The target is the flagellar protein FliT from Acetobacterium.

Target sequence: MNDDVNEFCRAKIRILKEYVSKSEELLSSLKDWESIAGILEKRDDLIKKLQNLEISFEEKNSQNLCSQEQKKKIDDLIKLISEIDQDVIKQIQEEQKKTMQGLKINHTNQKIANYGTNTIQNYGTFMDVKK

Starting minibinder: DFDFEAAEEAEEEDDEPDGGGGRGTARDIAKQIKKQRRRLAFFDKILERLRVKPAALIYNHYGKPGGVRPDALKPLREAAA

A model of the two together, with the target as the first chain:
């Protein structure tokens, strides 16, 4: 009984620590876009692992059975995860803004390039119809 | 999921063959626009996953009355509504 509760609390803390590690890896990999999807998939797997751990343990709110030190550690890990994810979201939103600004410039440049093509085509056609 | 604004600028459509010197530059710009659109779509997808997945983690930990942390859950509950 005590051993089962202690193993549950340690496993939960271990899973949350791995989630923090993946969140930190995500924050450092934001410029390597191909790796982001894989890191998020590993985080998803950790959430499933945690959910399965809680289902297999008879009490769904098992943190109340963990020691005060373990409860504090779990709370701190969840807060840290939230803080890292907010920083990741902020940095991704900054990259979105830069991409949108570049897209705006490219739309203008596309109009200029298309105008040059139209000018060449129109010049040849309309010069024949001069009056 | 994602729309972009380049479509409304298609007065010149692609009914002309690839024969103009200026069309090479226009094709390079169109290629960049397509890449940028894919990038924006990827970012929105990632942002959605980041908002949903942490919420599930916090809800599983704090969802019951004895474990609720109002500051941590309030923004996520409002986003889910």
């Amino acid at each position: 009984m005590n051993d089962d509760v202690n193993e549950f609390c340690r496993a939960k803390i271990r899973i949350l620590k791995e989630y923090v590690s993946k969140s930190e890896e995500l924050l450092s990999s934001l410029k390597d876009w191909e790796s982001i999807a894989g890191i998020l998939e590993k985080r998803d797997d950790l959430i499933k692992k945690l959910q399965n751990l809680e289902i297999s343990f008879e009490e769904k709110n098992s943190q109340n059975l963990c020691s005060q030190e373990q409860k504090k550690k779990i709370d701190d890990l969840i807060k840290l995860i939230s803080e890292i994810d907010q920083d990741v979201i902020k940095q991704i939103q900054e990259e979105q803004k830069k991409t949108m600004q570049g897209l705006k410039i490219n739309h203008t440049n596309q109009k200029i390039a298309n105008y040059g093509t139209n000018t060449i085509q129109n010049y040849g056609t309309f010069m024949d119809v001069k009056k | 999921d994602f729309d972009f604004e380049a479509a409304e600028e298609a007065e010149e459509e692609d009914d002309e063959p690839d024969g103009g010197g200026g069309r090479g530059t226009a094709r390079d710009i169109a290629k960049q626009i397509k890449k940028q659109r894919r990038r924006l779509a990827f970012f929105d997808k990632i942002l959605e996953r980041l908002r949903v997945k942490p919420a599930a983690l916090i809800y599983n930990h704090y969802g019951k009355p004895g474990g609720v942390r109002p500051d941590a859950l309030k923004p996520l509950r409002e986003a889910a509504a």

All structures and binding effects here are computed rather than measured.

## Trial 1: Four helix positions

The binder takes isoleucine 29 to proline, aspartate 44 to asparagine, leucine 50 to phenylalanine and lysine 53 to arginine. The originals contact the target's Asn106, Asn109 and Gln110 (Ile29), Gln96 (Asp44), Ile89 (Leu50) and Asp44 (Lys53).

The set is predicted to be highly unfavorable for binding, and no reliable pose emerges. Proline may disrupt the helix, though its effect is not isolated. The starting design remains the current lead, which changes only when a trial improves on it.

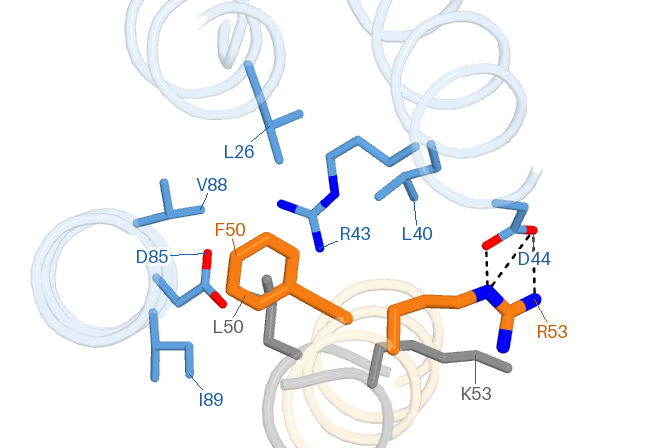
Leucine 50 to phenylalanine and lysine 53 to arginine near target Arg43, Asp44 and Ile89, with old side chains gray, new ones orange and target residues blue. Here and below, any dashes link polar atoms that lie close in one sampled model; only those that persist from model to model count as bonds in the text.

## Trial 2: Position 43

The edit is phenylalanine 43 to methionine. Binder Phe43 lies against target Trp33, Ile92, Glu95 and Gln96.

In the prediction, the binder performs like the current lead. Methionine keeps these partners, suggesting that a flexible hydrophobic chain can replace the ring.

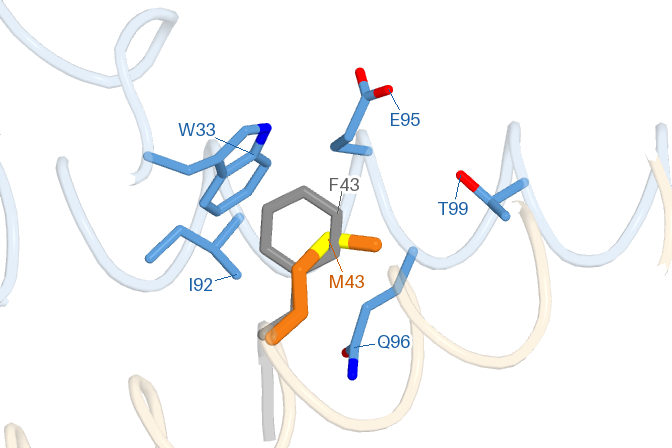
Phenylalanine 43 to methionine beside target Trp33, Ile92, Glu95 and Gln96.

## Trial 3: Position 23

Binder Arg23 rests on target Thr117, and the edit is arginine 23 to lysine.

The model rates the interface about as strong as before. Lysine finds no lasting partner, the pose moves, and binder His61 loses its hydrogen bond to target Lys12. Neither lost contact appears essential.

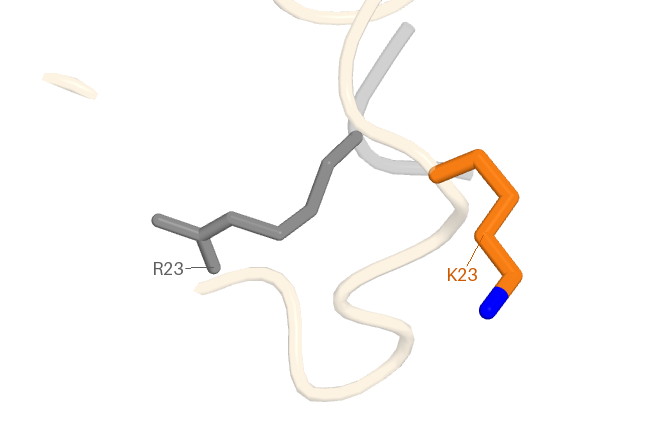
Arginine 23 to lysine, with the old binder overlaid on the new pose and no target residue close enough to draw.

## Trial 4: Position 36

The edit is glutamine 36 to serine. Binder Gln36 packs against target Thr99 and Leu103 and hydrogen-bonds to Asn106.

So edited, the binder is expected to bind less strongly. Only the Leu103 contact survives, probably because serine lacks glutamine's reach.

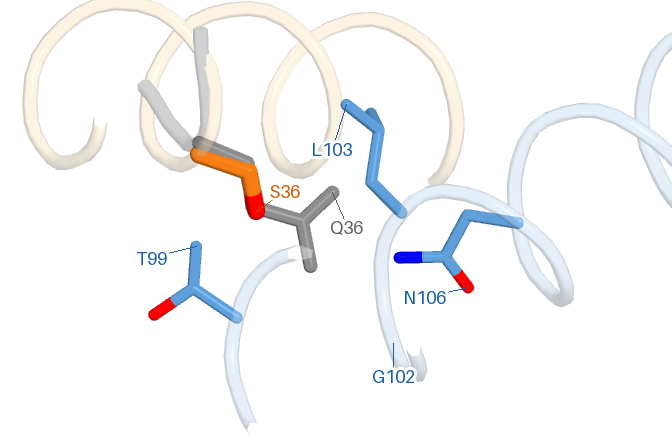
Glutamine 36 to serine among target Thr99, Leu103 and Asn106.

## Trial 5: Position 64

The edit is lysine 64 to histidine, at a binder loop position with no persistent target contact.

The computed stability of the complex is essentially unchanged. The pose shifts and histidine grazes target Glu58, apparently too lightly to matter.

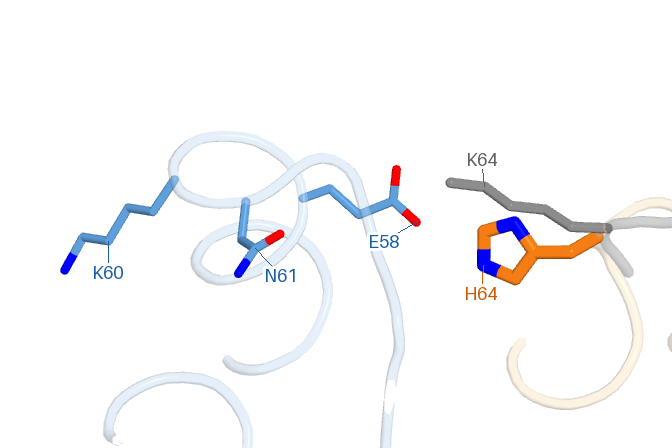
Lysine 64 to histidine near target Glu58, Lys60 and Asn61.

## Trial 6: Positions 26 to 43

The binder takes alanine 26 to isoleucine, isoleucine 33 to histidine, arginine 39 to lysine and phenylalanine 43 to serine. On the target, Ala26 brushes Ala113, Ile33 meets Leu103, Asn106, His107 and Gln110, and both Arg39 and Phe43 lean on Trp33 and its surroundings.

Predicted binding drops sharply, with no dependable pose. Making two well-packed hydrophobic positions polar is a plausible cause, but the edits cannot be separated.

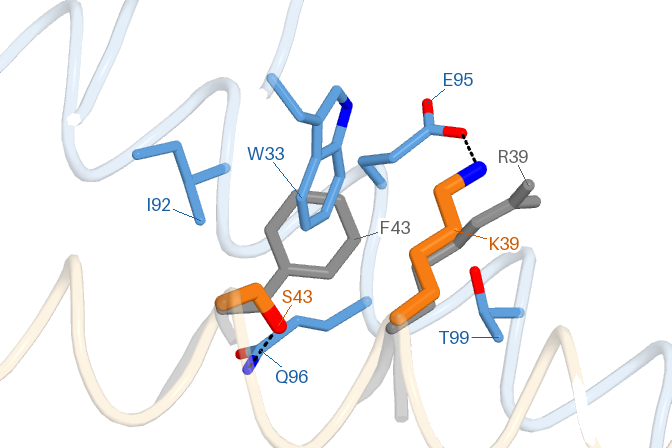
Phenylalanine 43 to serine and arginine 39 to lysine near target Trp33, Ile92 and Thr99.

## Trial 7: Loop and polar contacts

The edits are glutamate 16 to phenylalanine, glutamine 32 to aspartate, aspartate 44 to histidine and arginine 49 to histidine. Binder Glu16 has no stable partner, while Gln32 and Asp44 hydrogen-bond to target Asn106 and Gln96, respectively. Binder Arg49 touches target Leu40 and forms a salt bridge with target Asp44.

The set is modelled as neutral for binding. In a shifted pose, binder Phe16 and His44 are unengaged and Asp32 only skims Asn106. His49 keeps both of arginine's partners, hydrogen-bonding to target Asp44. These polar contacts seem negotiable.

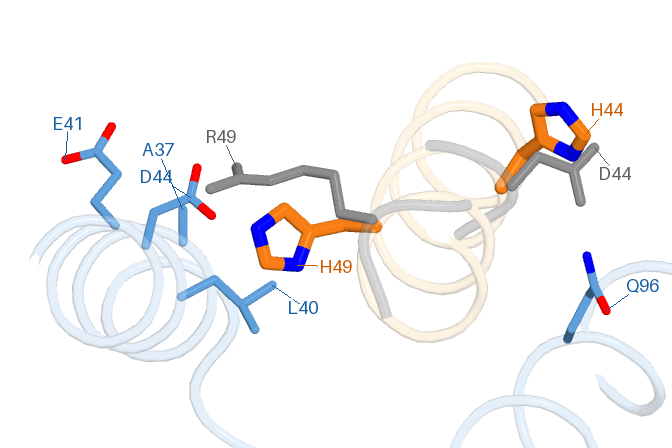
Arginine 49 to histidine and aspartate 44 to histidine near target Leu40, Asp44 and Gln96.

## Trial 8: Position 36 again

The edit is glutamine 36 to asparagine, where the binder meets target Thr99, Leu103 and Asn106.

The binder is predicted to underperform the current lead. Asparagine retains those contacts, hydrogen bond included. The pose moves, bringing binder Arg37 against target Leu103 and breaking the bond from binder His61 to target Lys12. The contacts do not clearly explain the loss, though a shorter side chain may force a poorer fit.

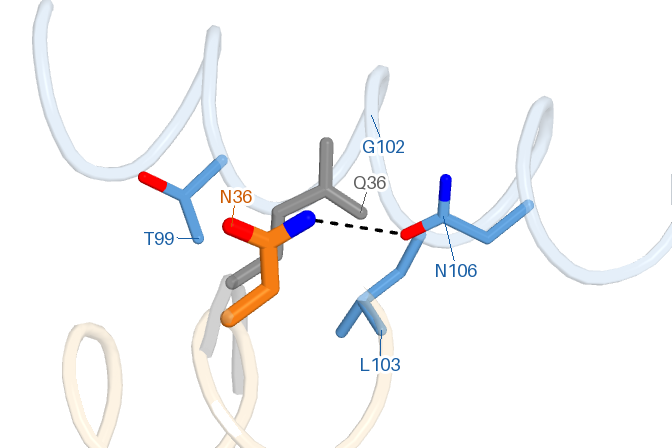
Glutamine 36 to asparagine among target Thr99, Leu103 and Asn106.

## Trial 9: Position 53

Binder Lys53 lies against target Asp44, and the edit is lysine 53 to glutamine.

The model says this strengthens the interface, and the design becomes the current lead. Glutamine hydrogen-bonds to target Arg43, Asp44 and the Leu40 backbone, and packs against Arg43 and Ile47. As the pose adjusts, binder Asn60 reaches target Glu54. A neutral amide that both donates and accepts hydrogen bonds probably suits this site of mixed charge.

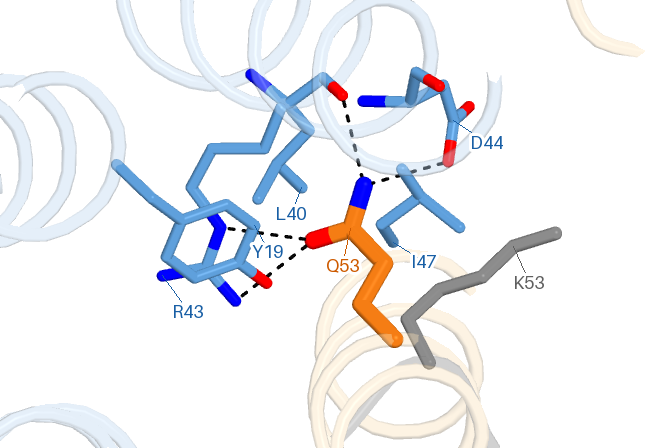
Lysine 53 to glutamine beside target Leu40, Arg43, Asp44 and Ile47.

## Trial 10: Four scattered positions

The edits are glutamate 9 to methionine, leucine 40 to alanine, glutamine 53 to leucine and leucine 76 to phenylalanine. Binder Leu40 covers target Gln96, Thr99 and Met100, and Gln53 bonds around target Arg43. Binder Glu9 and Leu76 make no lasting contact.

This binder is expected to bind far less strongly. Its Ala40 hardly reaches the target, and Leu53 touches target Asp44 and Ile47 without hydrogen bonds. These losses likely outweigh Phe76's new contact with target Ser82.

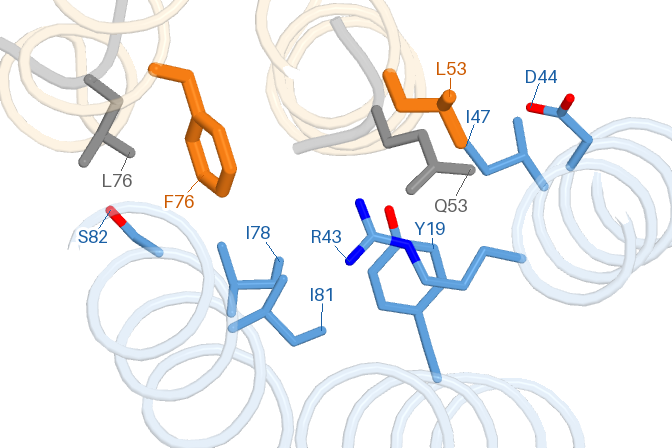
Glutamine 53 to leucine and leucine 76 to phenylalanine near target Arg43, Asp44, Ile47 and Ser82.

## Trial 11: Both ends of the interface

The binder takes isoleucine 29 to glutamine, glutamine 36 to methionine, arginine 37 to asparagine and tyrosine 62 to valine. Ile29 packs against target Asn106, Asn109 and Gln110. The other three hydrogen-bond to target Asn106, His107 and Asp75, respectively.

The modelled complex is greatly destabilized. Those hydrogen bonds vanish and binder Gln29 retains only Asn109. Met36 still packs and binder His61 gains a bond to target Asp75, apparently without making up the difference.

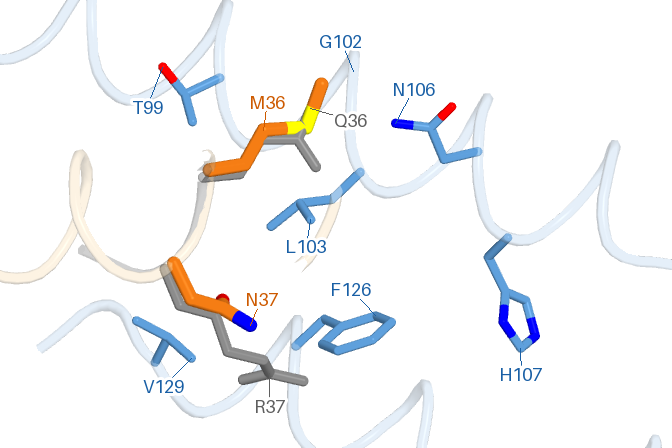
Glutamine 36 to methionine and arginine 37 to asparagine near target Leu103, Asn106 and His107.

## Trial 12: Positions 29 to 39

The edits are isoleucine 29 to serine, isoleucine 33 to leucine, glutamine 36 to threonine and arginine 39 to tyrosine. Together these binder residues cover the target helix from Thr99 to Gln110, with Arg39 also on target Trp33.

Computed binding falls steeply. Binder Ser29 and Leu33 disengage, Thr36 keeps only target Leu103, and Tyr39 only Trp33. The collective loss of packing is the likely cause.

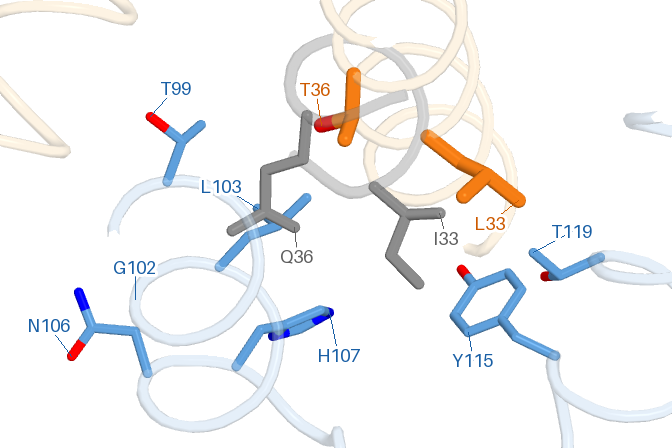
Isoleucine 33 to leucine and glutamine 36 to threonine near target Leu103, Asn106 and His107.

## Trial 13: Mid-helix and loop

The edits are leucine 40 to tyrosine, phenylalanine 42 to tryptophan, leucine 47 to methionine and lysine 64 to leucine. The binder's originals touch target Gln96, Thr99 and Met100 (Leu40), Trp33 (Phe42), Ile89, Ile92 and Gln93 (Leu47), and, faintly, Glu58 (Lys64).

The combination is predicted to be unfavorable for binding. Binder Met47 preserves its contacts, but Tyr40 loses Thr99, Trp42 only grazes the target and Leu64 is free. The larger rings may fit poorly.

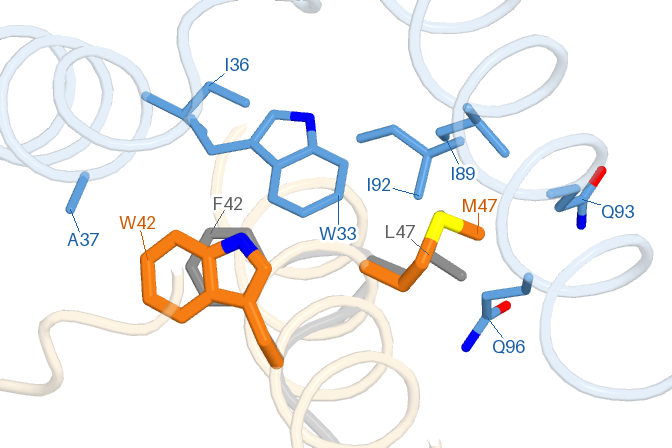
Leucine 47 to methionine and phenylalanine 42 to tryptophan near target Trp33, Ile89 and Ile92.

## Trial 14: Position 39

Binder Arg39 lies on target Trp33 and Thr99, and the edit is arginine 39 to isoleucine.

The modelled binder roughly matches the current lead. Isoleucine keeps both contacts, suggesting that the charge here is dispensable.

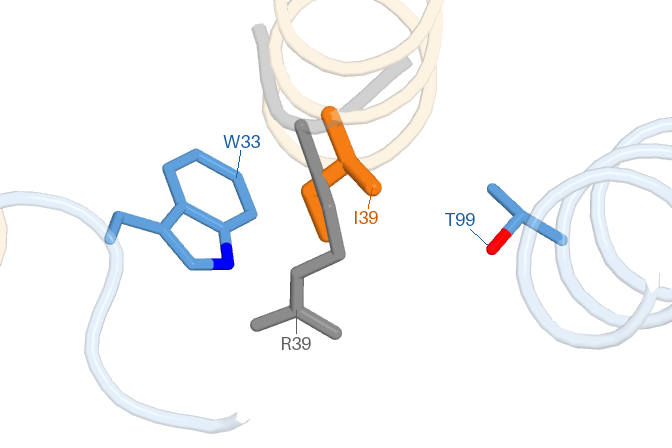
Arginine 39 to isoleucine beside target Trp33 and Thr99.

## Trial 15: Positions 46 to 76

The binder takes isoleucine 46 to phenylalanine, glutamine 53 to alanine, alanine 56 to valine and leucine 76 to glutamine. Ile46 contacts target Ile36 and Leu40, Gln53 bonds around target Arg43, Ala56 brushes target Ile47, and Leu76 is unengaged.

The model indicates a weaker interface. Binder Phe46 keeps its partners and Val56 settles against Ile47, but Ala53 forms no hydrogen bonds. That is the likeliest cost, although it is not tested alone.

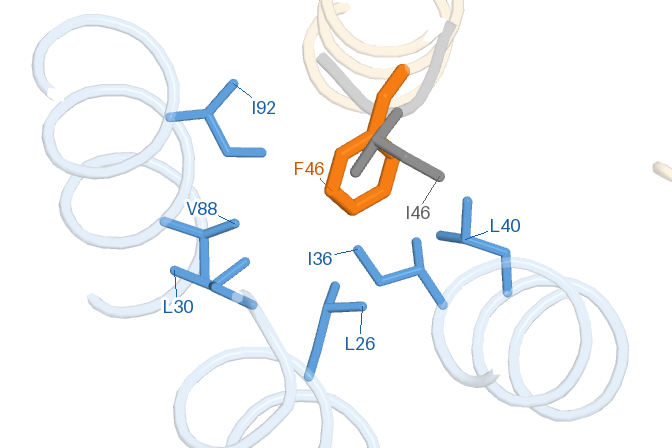
Isoleucine 46 to phenylalanine among target Ile36, Leu40 and Ile92.

## Trial 16: Position 43 again

Phenylalanine 43 to methionine is now tried alongside binder Gln53. The ring contacts target Trp33, Ile92, Glu95 and Gln96.

This binder is expected to bind about as strongly. Methionine adds target Thr99, while binder Arg39 trades that contact for a salt bridge to target Glu95. The rearrangements seem to balance out.

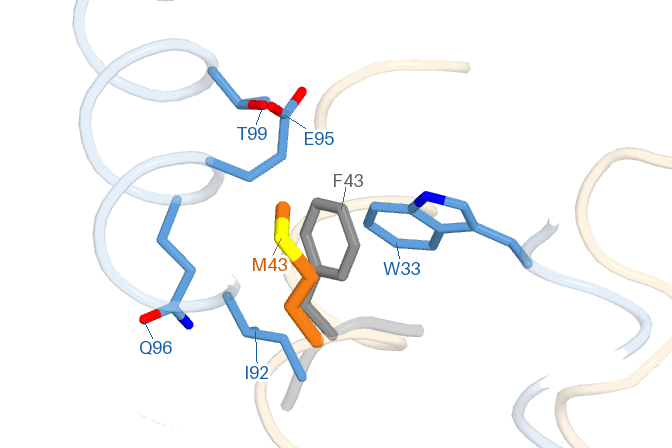
Phenylalanine 43 to methionine near target Trp33, Glu95 and Thr99.

## Trial 17: Along the long helix

The edits are alanine 26 to leucine, phenylalanine 43 to methionine, proline 54 to methionine and leucine 57 to isoleucine. Binder Ala26 skims target Ala113 and Asn114, and Pro54 skims target Tyr19, Arg43 and Asp85. Phe43 sits between target Trp33 and Gln96, and Leu57 meets target Tyr19, Ile47 and Ile81.

The edits stabilize the predicted complex, and all are carried into the current lead. Binder Leu26 packs against target Gln110, Ala113 and Asn114, and Met54 against Ile81 and Ser82. Ile57 swaps Ile81 for Ile78, and Met43 leaves Trp33. Since Met43 alone is neutral, fuller packing at 26 and 54 plausibly helps, as may removing a helix proline. No single edit can be credited.

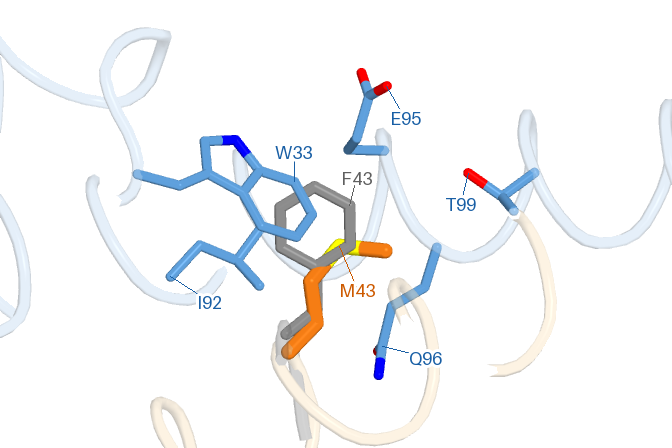
Phenylalanine 43 to methionine with target Trp33, Ile92, Glu95 and Gln96.

## Trial 18: Positions 51 to 62

The edits are arginine 51 to lysine, isoleucine 57 to alanine, histidine 61 to phenylalanine and tyrosine 62 to aspartate. Binder Arg51 has no steady partner, and Ile57 meets target Tyr19, Ile47 and Ile78. His61 and Tyr62 hydrogen-bond to target Lys12 and Asp75, respectively, and both touch Ile78.

Predicted binding declines. Binder Phe61 finds target Leu16, Leu50, Ile78 and Ile81, but both hydrogen bonds disappear, Ala57 scarcely makes contact and Asp62 disengages. These losses probably outweigh the ring's packing.

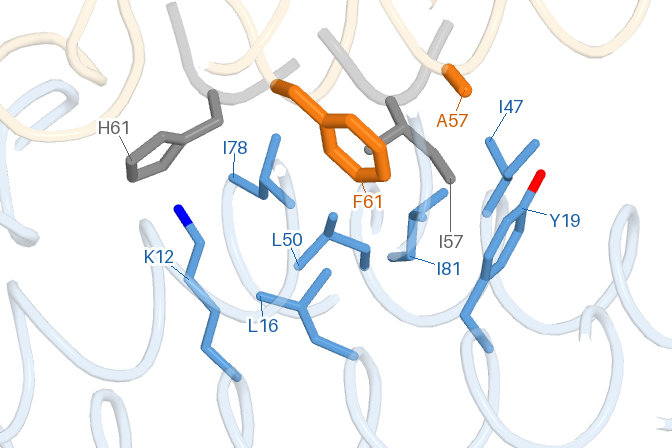
Histidine 61 to phenylalanine and isoleucine 57 to alanine near target Lys12, Leu16, Tyr19 and Ile78.

## What the predictions favor

The best design comes from trial 17 and carries Leu26, Met43, Gln53, Met54 and Ile57. It is predicted to bind far better than the start, with a confidently modelled interface.

Final sequence: DFDFEAAEEAEEEDDEPDGGGGRGTLRDIAKQIKKQRRRLAFMDKILERLRVQMAAIIYNHYGKPGGVRPDALKPLREAAA

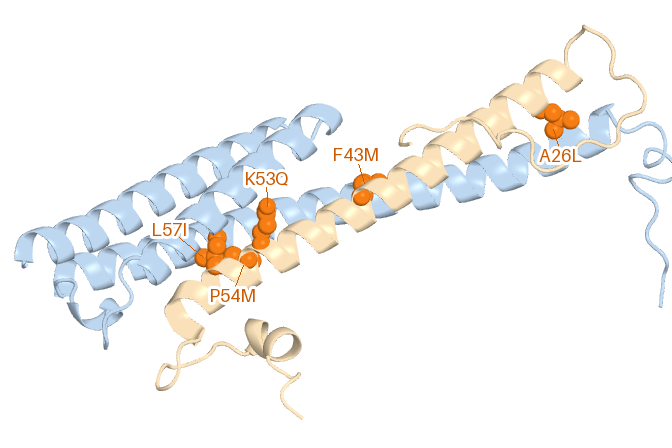
The final complex, with the target pale blue, the binder pale orange and side chains that differ from the start as orange spheres.

The predictions favor a long binder helix with hydrophobic side chains at 26, 29, 33, 40, 42, 43, 46, 47, 54 and 57. These cover the target's Ile78 to Asn114 stretch and the face bearing Trp33, Leu40 and Ile47. The evidence for most of them comes from contacts and combined edits.

Single edits give firmer support to two binder glutamines: Gln36, reaching target Asn106, and Gln53, bonding to target Arg43, Asp44 and the Leu40 backbone. Binder His61 and Tyr62 add polar contacts to target Lys12 and Asp75, while binder positions 23, 39, 43 and 64 tolerate the single substitutions tried.

The predictions argue against shortening binder Gln36 or giving up Gln53's amide. More tentatively, they disfavor proline within the helix, small or polar replacements at its packed hydrophobic positions, larger rings at 40 and 42, and removing Tyr62.